# Fitting a nanobody to a velvet domain

This site on the Velvet domain-containing protein of Ascoidea rubescens posed a mixed chemical problem. Its strands presented leucine, valine and isoleucine side chains, bordered by polar and charged groups. A binder had to cover the nonpolar surface without leaving those neighbours cut off from water or hydrogen-bond partners.

Target sequence: MNSIKLNNAPFSYNFKIERQSICGRQSSHSTKRNLKGYNLVTLSTNNYHKDVKFLVCVYLLNEHGEHDELYQQYLDGQKLIKFFNSYPFTLNFNFSNLGIRKTGRWKLGYTLVVISPRDTENALIHITSNVIEVFSSKSYQYYL

Starting nanobody (VHH): EVQLVESGGGLVQAGGSLRLSCVASGITKSYLFMAWYRQPPGNERDWVATIHFYFLVAADSVKGRFTVSRDNAKNTLYLQMNSLEPEDTATYYCWDWPNRIWGQGTLVTVSS

Folding the sequences together gives this model.
Amino acid sequence: MNSIKLNNAPFSYNFKIERQSICGRQSSHSTKRNLKGYNLVTLSTNNYHKDVKFLVCVYLLNEHGEHDELYQQYLDGQKLIKFFNSYPFTLNFNFSNLGIRKTGRWKLGYTLVVISPRDTENALIHITSNVIEVFSSKSYQYYL
Amino acid sequence: EVQLVESGGGLVQAGGSLRLSCVASGITKSYLFMAWYRQPPGNERDWVATIHFYFLVAADSVKGRFTVSRDNAKNTLYLQMNSLEPEDTATYYCWDWPNRIWGQGTLVTVSS
Repeated sequence: MNSIKLNNAPFSYNFKIERQSICGRQSSHSTKRNLKGYNLVTLSTNNYHKDVKFLVCVYLLNEHGEHDELYQQYLDGQKLIKFFNSYPFTLNFNFSNLGIRKTGRWKLGYTLVVISPRDTENALIHITSNVIEVFSSKSYQYYL
Repeated sequence: EVQLVESGGGLVQAGGSLRLSCVASGITKSYLFMAWYRQPPGNERDWVATIHFYFLVAADSVKGRFTVSRDNAKNTLYLQMNSLEPEDTATYYCWDWPNRIWGQGTLVTVSS
């Protein structure tokens, strides 16, 4: 149904990484080790409709920004944050409990999904972090 | 060019199950971002579930009863609907997020 949409201004979604981890100690199933610092993604939008949902998921990418199903087993923590309506201006998606179970150089991918009964408001936006270096417990003792 | 074709709808008794399919053509692997919506008679479209790479998120009204899955070799998105209720009666549409394209829809009627 497109007839009503001709009168609407476009919605904007400013989706960005405000803060990211740069390193961490390898996590394990028996001992959870969060990445150093925290990972904060924000959304600023002019869409205030109460029936709009905002979902942000985080997932693991290799250092080149490439995905693989195998990588997802390495990422610990809460990987999905949902809001069911817009706050007035800026939504904070704080992924503070993330850990990585595999050493190496990794990136975090984030996808914003905007879900609305009005298809002109639907959106999907991807962003990618800078590299996060994950050290073994032995190697980590030498890293500041 | 991207086209989506839904199938598998029909008449089913309450408590029954159906599996819907959405076959995609002309889509690259980036189309892995897809969703199911439904439009009950006389109502607006309502979100059912979204599949994104490695995540499945479903509306509370269908959580635990509906499951989304994907067969990448067949470029097919599935909606497995269990424990169907008359309130699930609707035309079900698949939606492709990157291209903003709807399928033609498939009708599901759940009789009491």

All structures and binding outcomes here were computed, not measured. Residues are numbered sequentially along each chain, not by an antibody scheme. Every change was made to the binder, and each variant was compared with its parent, the best design up to that point.

## 1. Phe55Glu and Trp95Arg

Phe55 in CDR2 lay against target Cys57, Val58, Tyr59 and Lys79, while Trp95 in CDR3 touched target Asp119. Replacing them with glutamate and arginine was predicted to diminish binding, so the starting design remained the parent. The variant could not be placed reliably on the target. Trading aromatic surface for charge probably cost packing, but neither change could be blamed alone.

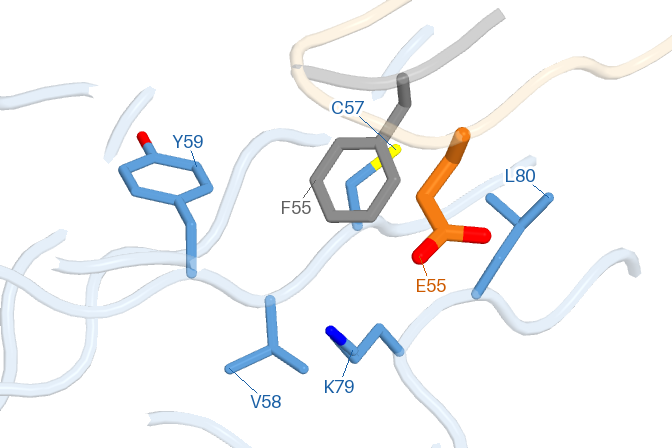
Phe55Glu, with the old side chain in gray, the new one in orange, and target Cys57, Val58, Tyr59, Lys79 and Leu80 in blue. The close-ups each come from a single predicted structure, whose polar contacts are dashed; the text counts only contacts that most of the models share.

## 2. Phe53Arg and Trp97Phe

Phe53 in CDR2 contacted target Tyr59 and His67, and Trp97 in CDR3 spanned target Val113 to Ile115 and Asn122 to Leu124. The predicted effect was strongly positive, and both changes were carried forward.

Arg53 kept target His67, and Phe97 kept target Val113, Asn122 and Leu124. In the framework, Tyr37 gained a hydrogen bond to the backbone of target Ser116, and Trp47 reached target Phe84, although binder Phe55 lost target Tyr59. The smaller ring may have let the framework settle closer, or arginine may have suited the polar rim.

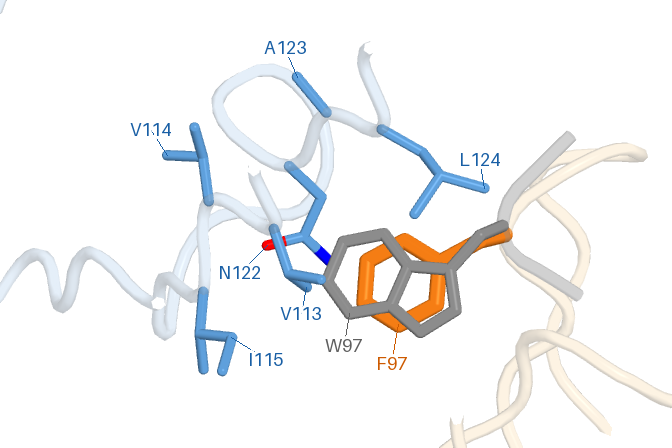
Trp97Phe beside target Val113 to Ile115 and Asn122 to Leu124.

## 3. Phe33Trp

Phe33 in CDR1, which rested on target Leu124 and His126, was enlarged to tryptophan. Predicted binding was essentially unchanged, and the parent was kept. Trp33 touched target Thr111 and Leu124, but binder His52 lost its contacts with target Tyr59 and Thr111, including a hydrogen bond. Gains and losses may have cancelled.

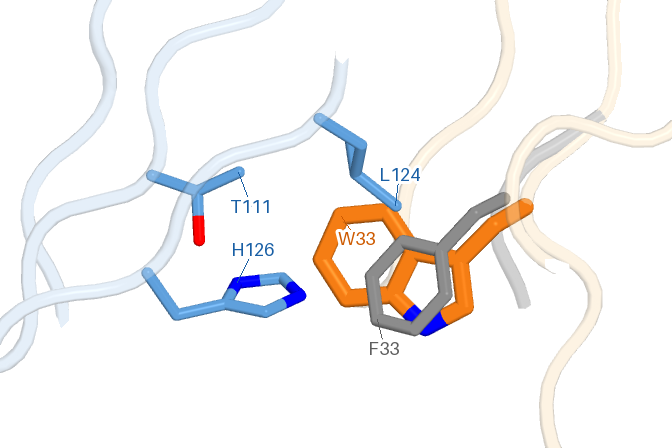
Phe33Trp with target Thr111, Leu124 and His126.

## 4. Phe33Val

The same ring over target Leu124 and His126 was next replaced by valine. This was predicted to boost binding, and the variant became the parent. Val33 retained only target Leu124, so added contact did not explain the gain. A compact side chain may have fitted more easily among its neighbours.

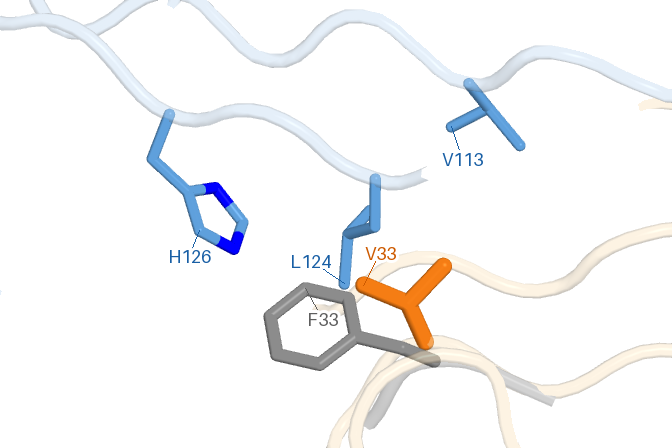
Phe33Val with target Val113, Leu124 and His126.

## 5. Thr50Ile, Val57Leu and Arg100Tyr

In CDR2, Thr50 grazed target Val113 and Ile115, and Val57 sat against target Leu55 and Leu80. Arg100 in CDR3 hydrogen-bonded to the target backbone at Asp119 and Asn122. Together the changes were predicted to diminish binding sharply and were dropped.

The binder shifted position. Ile50 met target Ile115, Leu57 only brushed target Leu55, and Tyr100 lay against target Asn2. Losing arginine's bonds to the backbone was a plausible cause, though bulkier CDR2 residues could have contributed.

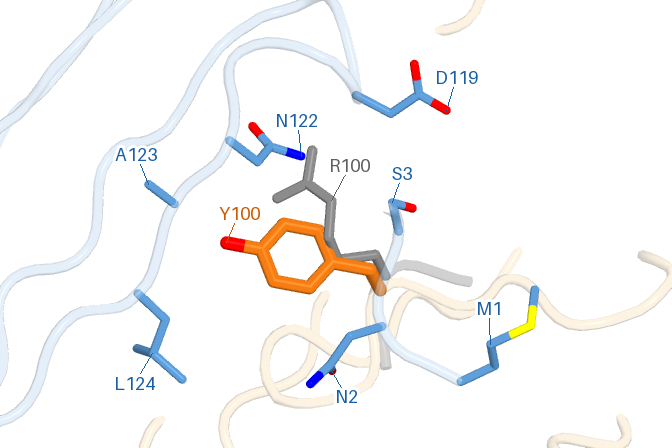
Arg100Tyr with target residues including Asn2, Asp119 and Asn122.

## 6. Tyr54Asp and Phe97Tyr

Tyr54 in CDR2 nestled among target Tyr59, His67, Glu69 and Gln72, hydrogen-bonding to His67 and the Asp68 backbone. Phe97 covered target Val113 and Asn122 to Leu124. The pair had a negative predicted effect and was not kept.

Asp54 made no lasting contact, whereas Tyr97 preserved the packing and added a hydrogen bond to the backbone of target Val114. This pointed to position 54, where a short acid probably fitted poorly near target Asp68 and Glu69.

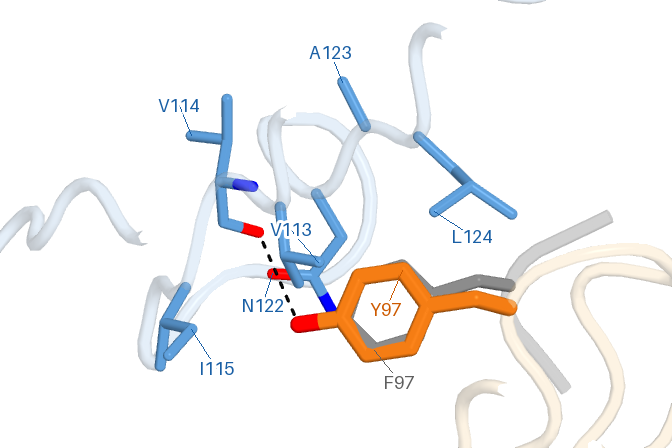
Phe97Tyr beside target Val113 to Ile115 and Asn122 to Leu124.

## 7. Val33Ile and Phe97Ile

Isoleucine replaced both Val33, which touched target Leu124, and Phe97, which bridged target Val113 and Asn122 to Leu124. The predicted effect was strongly negative, and the parent stood. Each isoleucine reached only target Leu124, and binder Trp47 and Trp95 lost target Lys53 and Asn122, respectively. A branched side chain at 97 probably could not replace the ring's broad face.

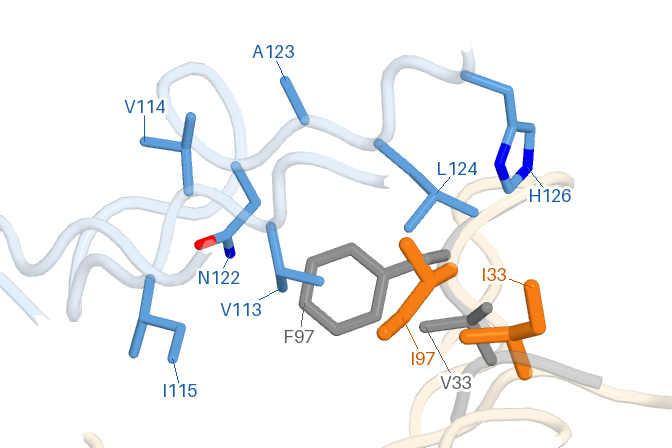
Phe97Ile and Val33Ile with target residues including Val113, Asn122, Leu124 and His126.

## 8. Tyr54His and Arg100Glu

This variant altered Tyr54, seated around target His67, and Arg100, bonded to the target backbone at Asp119 and Asn122. It was predicted to diminish binding greatly and was discarded.

His54 kept much of tyrosine's packing and its bond to target His67, but Glu100 found no stable partner. Glutamate cannot donate hydrogen bonds to backbone carbonyls and may have been repelled by target Asp119. A new salt bridge from binder Arg53 to target Glu69 did not compensate.

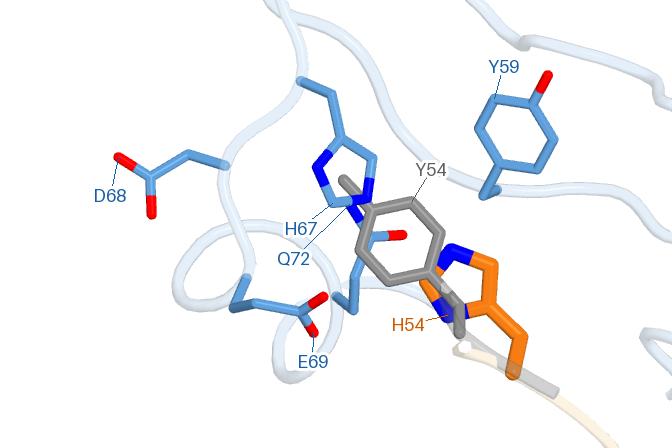
Tyr54His with target Tyr59, His67, Asp68, Glu69 and Gln72.

## 9. His52Arg, Tyr54Asp and Val57Asp

Three CDR2 residues received charged replacements. His52 had touched target Cys57, Tyr59 and Thr111, Tyr54 the patch around target His67, and Val57 target Leu55 and Leu80. A large negative effect was predicted, leaving the parent in place.

Arg52 lacked histidine's hydrogen bond to target Thr111, and Asp54 again disengaged. Asp57 exchanged the leucines for salt bridges with target Lys53 and Lys82. Those ion pairs probably could not repay the lost packing and the cost of shedding water.

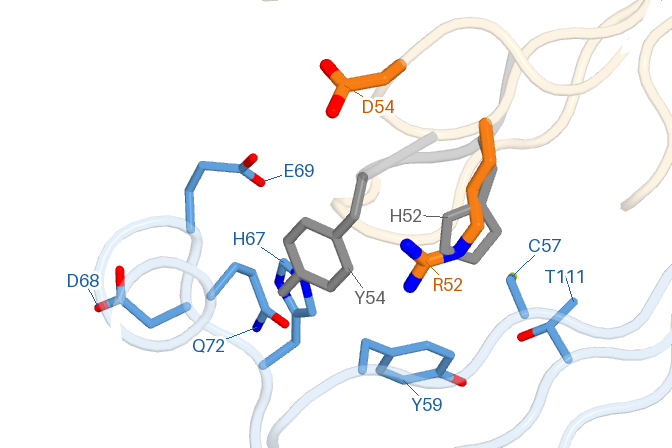
His52Arg and Tyr54Asp with target residues including Cys57, Tyr59, His67 and Thr111.

## 10. His52Gly, Ala58Tyr and Pro98Asp

His52 lay on target Cys57 and Tyr59 and hydrogen-bonded to target Thr111. Ala58 in CDR2 had no persistent contact, and Pro98 in CDR3 touched target Leu124. The combination was predicted to boost binding, and all three changes entered the parent.

Neither Gly52 nor Tyr58 engaged the target, and Asp98 only skimmed target Leu124 and His126. However, binder Phe55 left target Lys79 and gained target Leu55 and Val113. Glycine may have made room for that ring to reach more hydrophobic surface, although no change was tested alone.

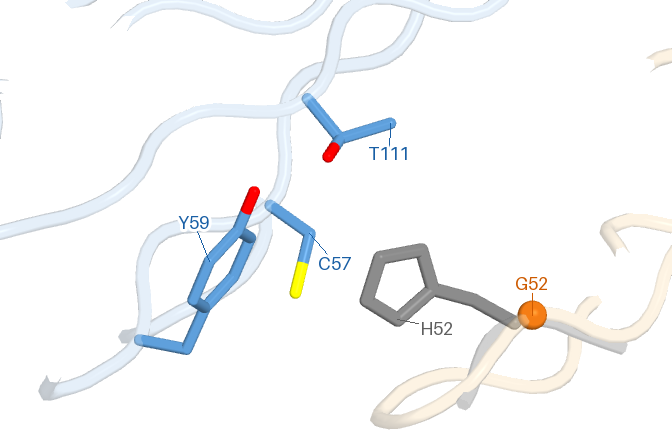
His52Gly with target Cys57, Tyr59 and Thr111.

## 11. Lys29Val, Tyr31Asp and Asp98Asn

In CDR1, Lys29 had no regular target partner and Tyr31 grazed target Glu69, while Asp98 in CDR3 lightly touched target Leu124 and His126. The predicted effect was neutral, and the changes were not retained. Val29 and Asp31 made no lasting contact. Asn98 settled on target Leu124 and binder Val33 reached target Val113, apparently with little net benefit.

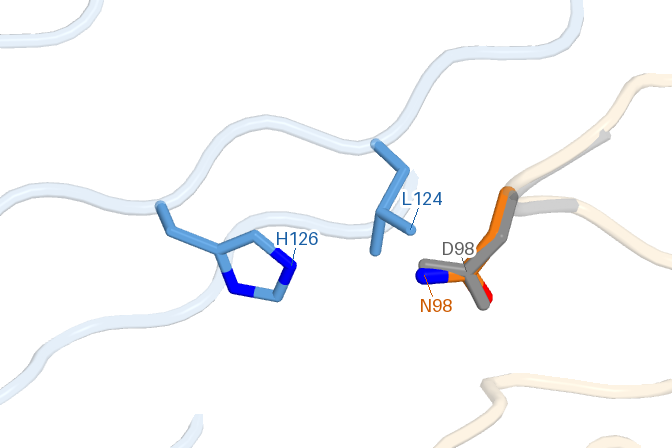
Asp98Asn with target Leu124 and His126.

## 12. Tyr31Phe and Arg53Asn

Tyr31, at the edge of target Glu69, lost its hydroxyl, and Arg53, against target His67, became asparagine. Predicted binding held about level, so the parent stayed. Phe31 contacted target Tyr59, His67 and His126, and binder Ser30 hydrogen-bonded to that same His67, which Asn53 scarcely reached. Either the effects offset each other or these contacts mattered little.

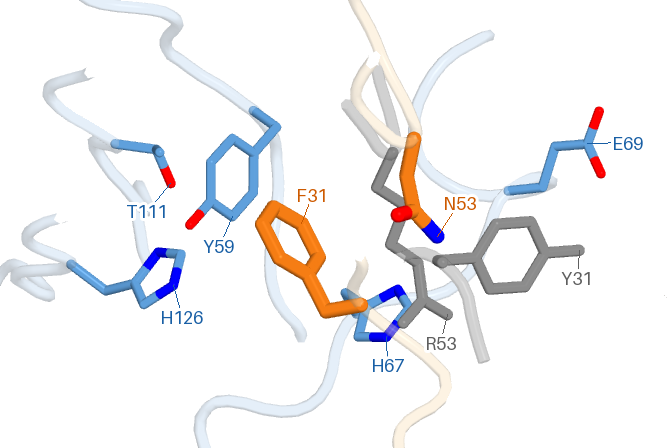
Tyr31Phe and Arg53Asn with target Tyr59, His67, Glu69, Thr111 and His126.

## 13. Tyr31Asp

Tyr31, with its marginal contact to target Glu69, was now changed alone. No appreciable effect on binding was predicted, and the parent was retained. Asp31 had no consistent target contact, suggesting that the tyrosine had contributed little.

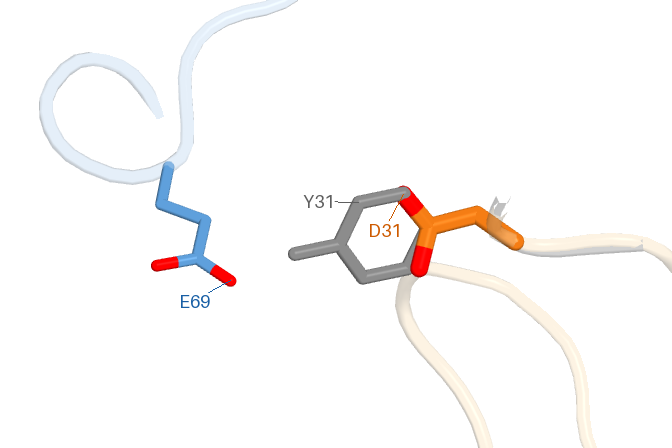
Tyr31Asp with target Glu69.

## 14. Val33Met, Trp95Thr and Phe97His

Val33 touched target Leu124, Trp95 leaned on target Asp119 and Asn122, and Phe97 covered target Val113 and Asn122 to Leu124. Changing all three was predicted to diminish binding severely, and none was kept.

Met33 still touched target Leu124, and His97 retained most of the ring's contacts while bonding to the backbone of target Ala123. Thr95, however, lost contact and the binder shifted, breaking hydrogen bonds from its Tyr37 to target Asn122 and its Arg100 to target Asp119. The large indole may have braced this network.

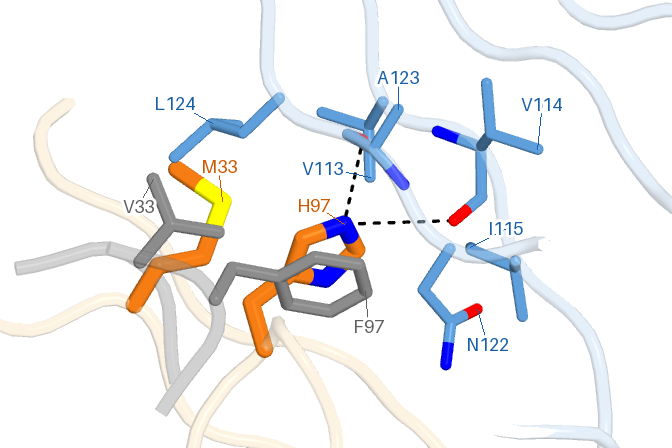
Phe97His and Val33Met beside target Val113 to Ile115 and Asn122 to Leu124.

## 15. Tyr54Lys and Val57Pro

In this parent, Tyr54 lay against target Tyr59, His67 and Gln72, hydrogen-bonding to the latter two, and Val57 touched target Leu55. The predicted effect was negative, and the variant was set aside. Lys54 formed only a salt bridge with target Glu69, while Pro57 touched target Leu55 and Phe84. The ion pair probably replaced the phenol ring poorly, though proline may also have strained the loop.

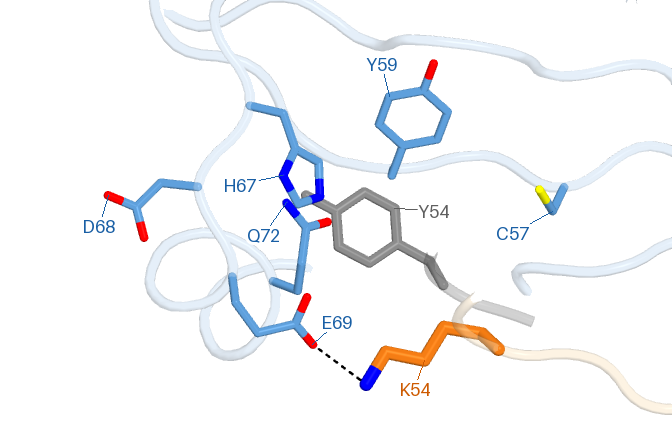
Tyr54Lys with target residues including Tyr59, His67, Glu69 and Gln72.

## The resulting design

Variant 10 was the best overall. Its accumulated changes, Phe33Val, His52Gly, Phe53Arg, Ala58Tyr, Trp97Phe and Pro98Asp, were together predicted to boost binding greatly over the start, and its interface was modelled with confidence.

Final sequence: EVQLVESGGGLVQAGGSLRLSCVASGITKSYLVMAWYRQPPGNERDWVATIGRYFLVYADSVKGRFTVSRDNAKNTLYLQMNSLEPEDTATYYCWDFDNRIWGQGTLVTVSS

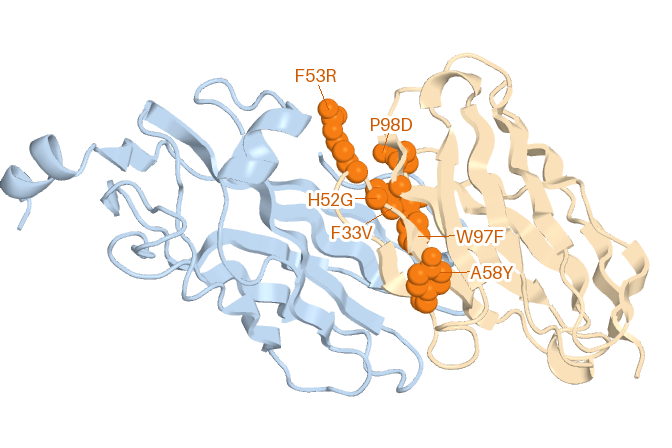
The final complex, with the target in pale blue, the binder in pale orange and side chains that differ from the start as orange spheres.

## What this target wants from a binder

On the target's hydrophobic strands, the predictions favored phenylalanine at binder positions 55 and 97, supported by framework Trp47 and compact valines at 33 and 57. Phe33Val was the only gain traced to a single change, and glycine at 52 may have helped by leaving space.

At the polar borders, they favored binder Tyr54, which both packed and hydrogen-bonded around target His67 and Gln72. Target Asp119 and Asn122 were best served by the broad ring of binder Trp95 and the hydrogen-bond donors Tyr37, Arg100 and Trp102. Binder positions 29, 31 and 98 appeared tolerant.

The predictions argued against replacing binder Tyr54, Trp95 or Arg100, removing the ring at 97, or putting acids at 55 or 57, although each warning came from combined changes. Overall, they favored preserving aromatic packing and backbone hydrogen bonds over trading them for salt bridges.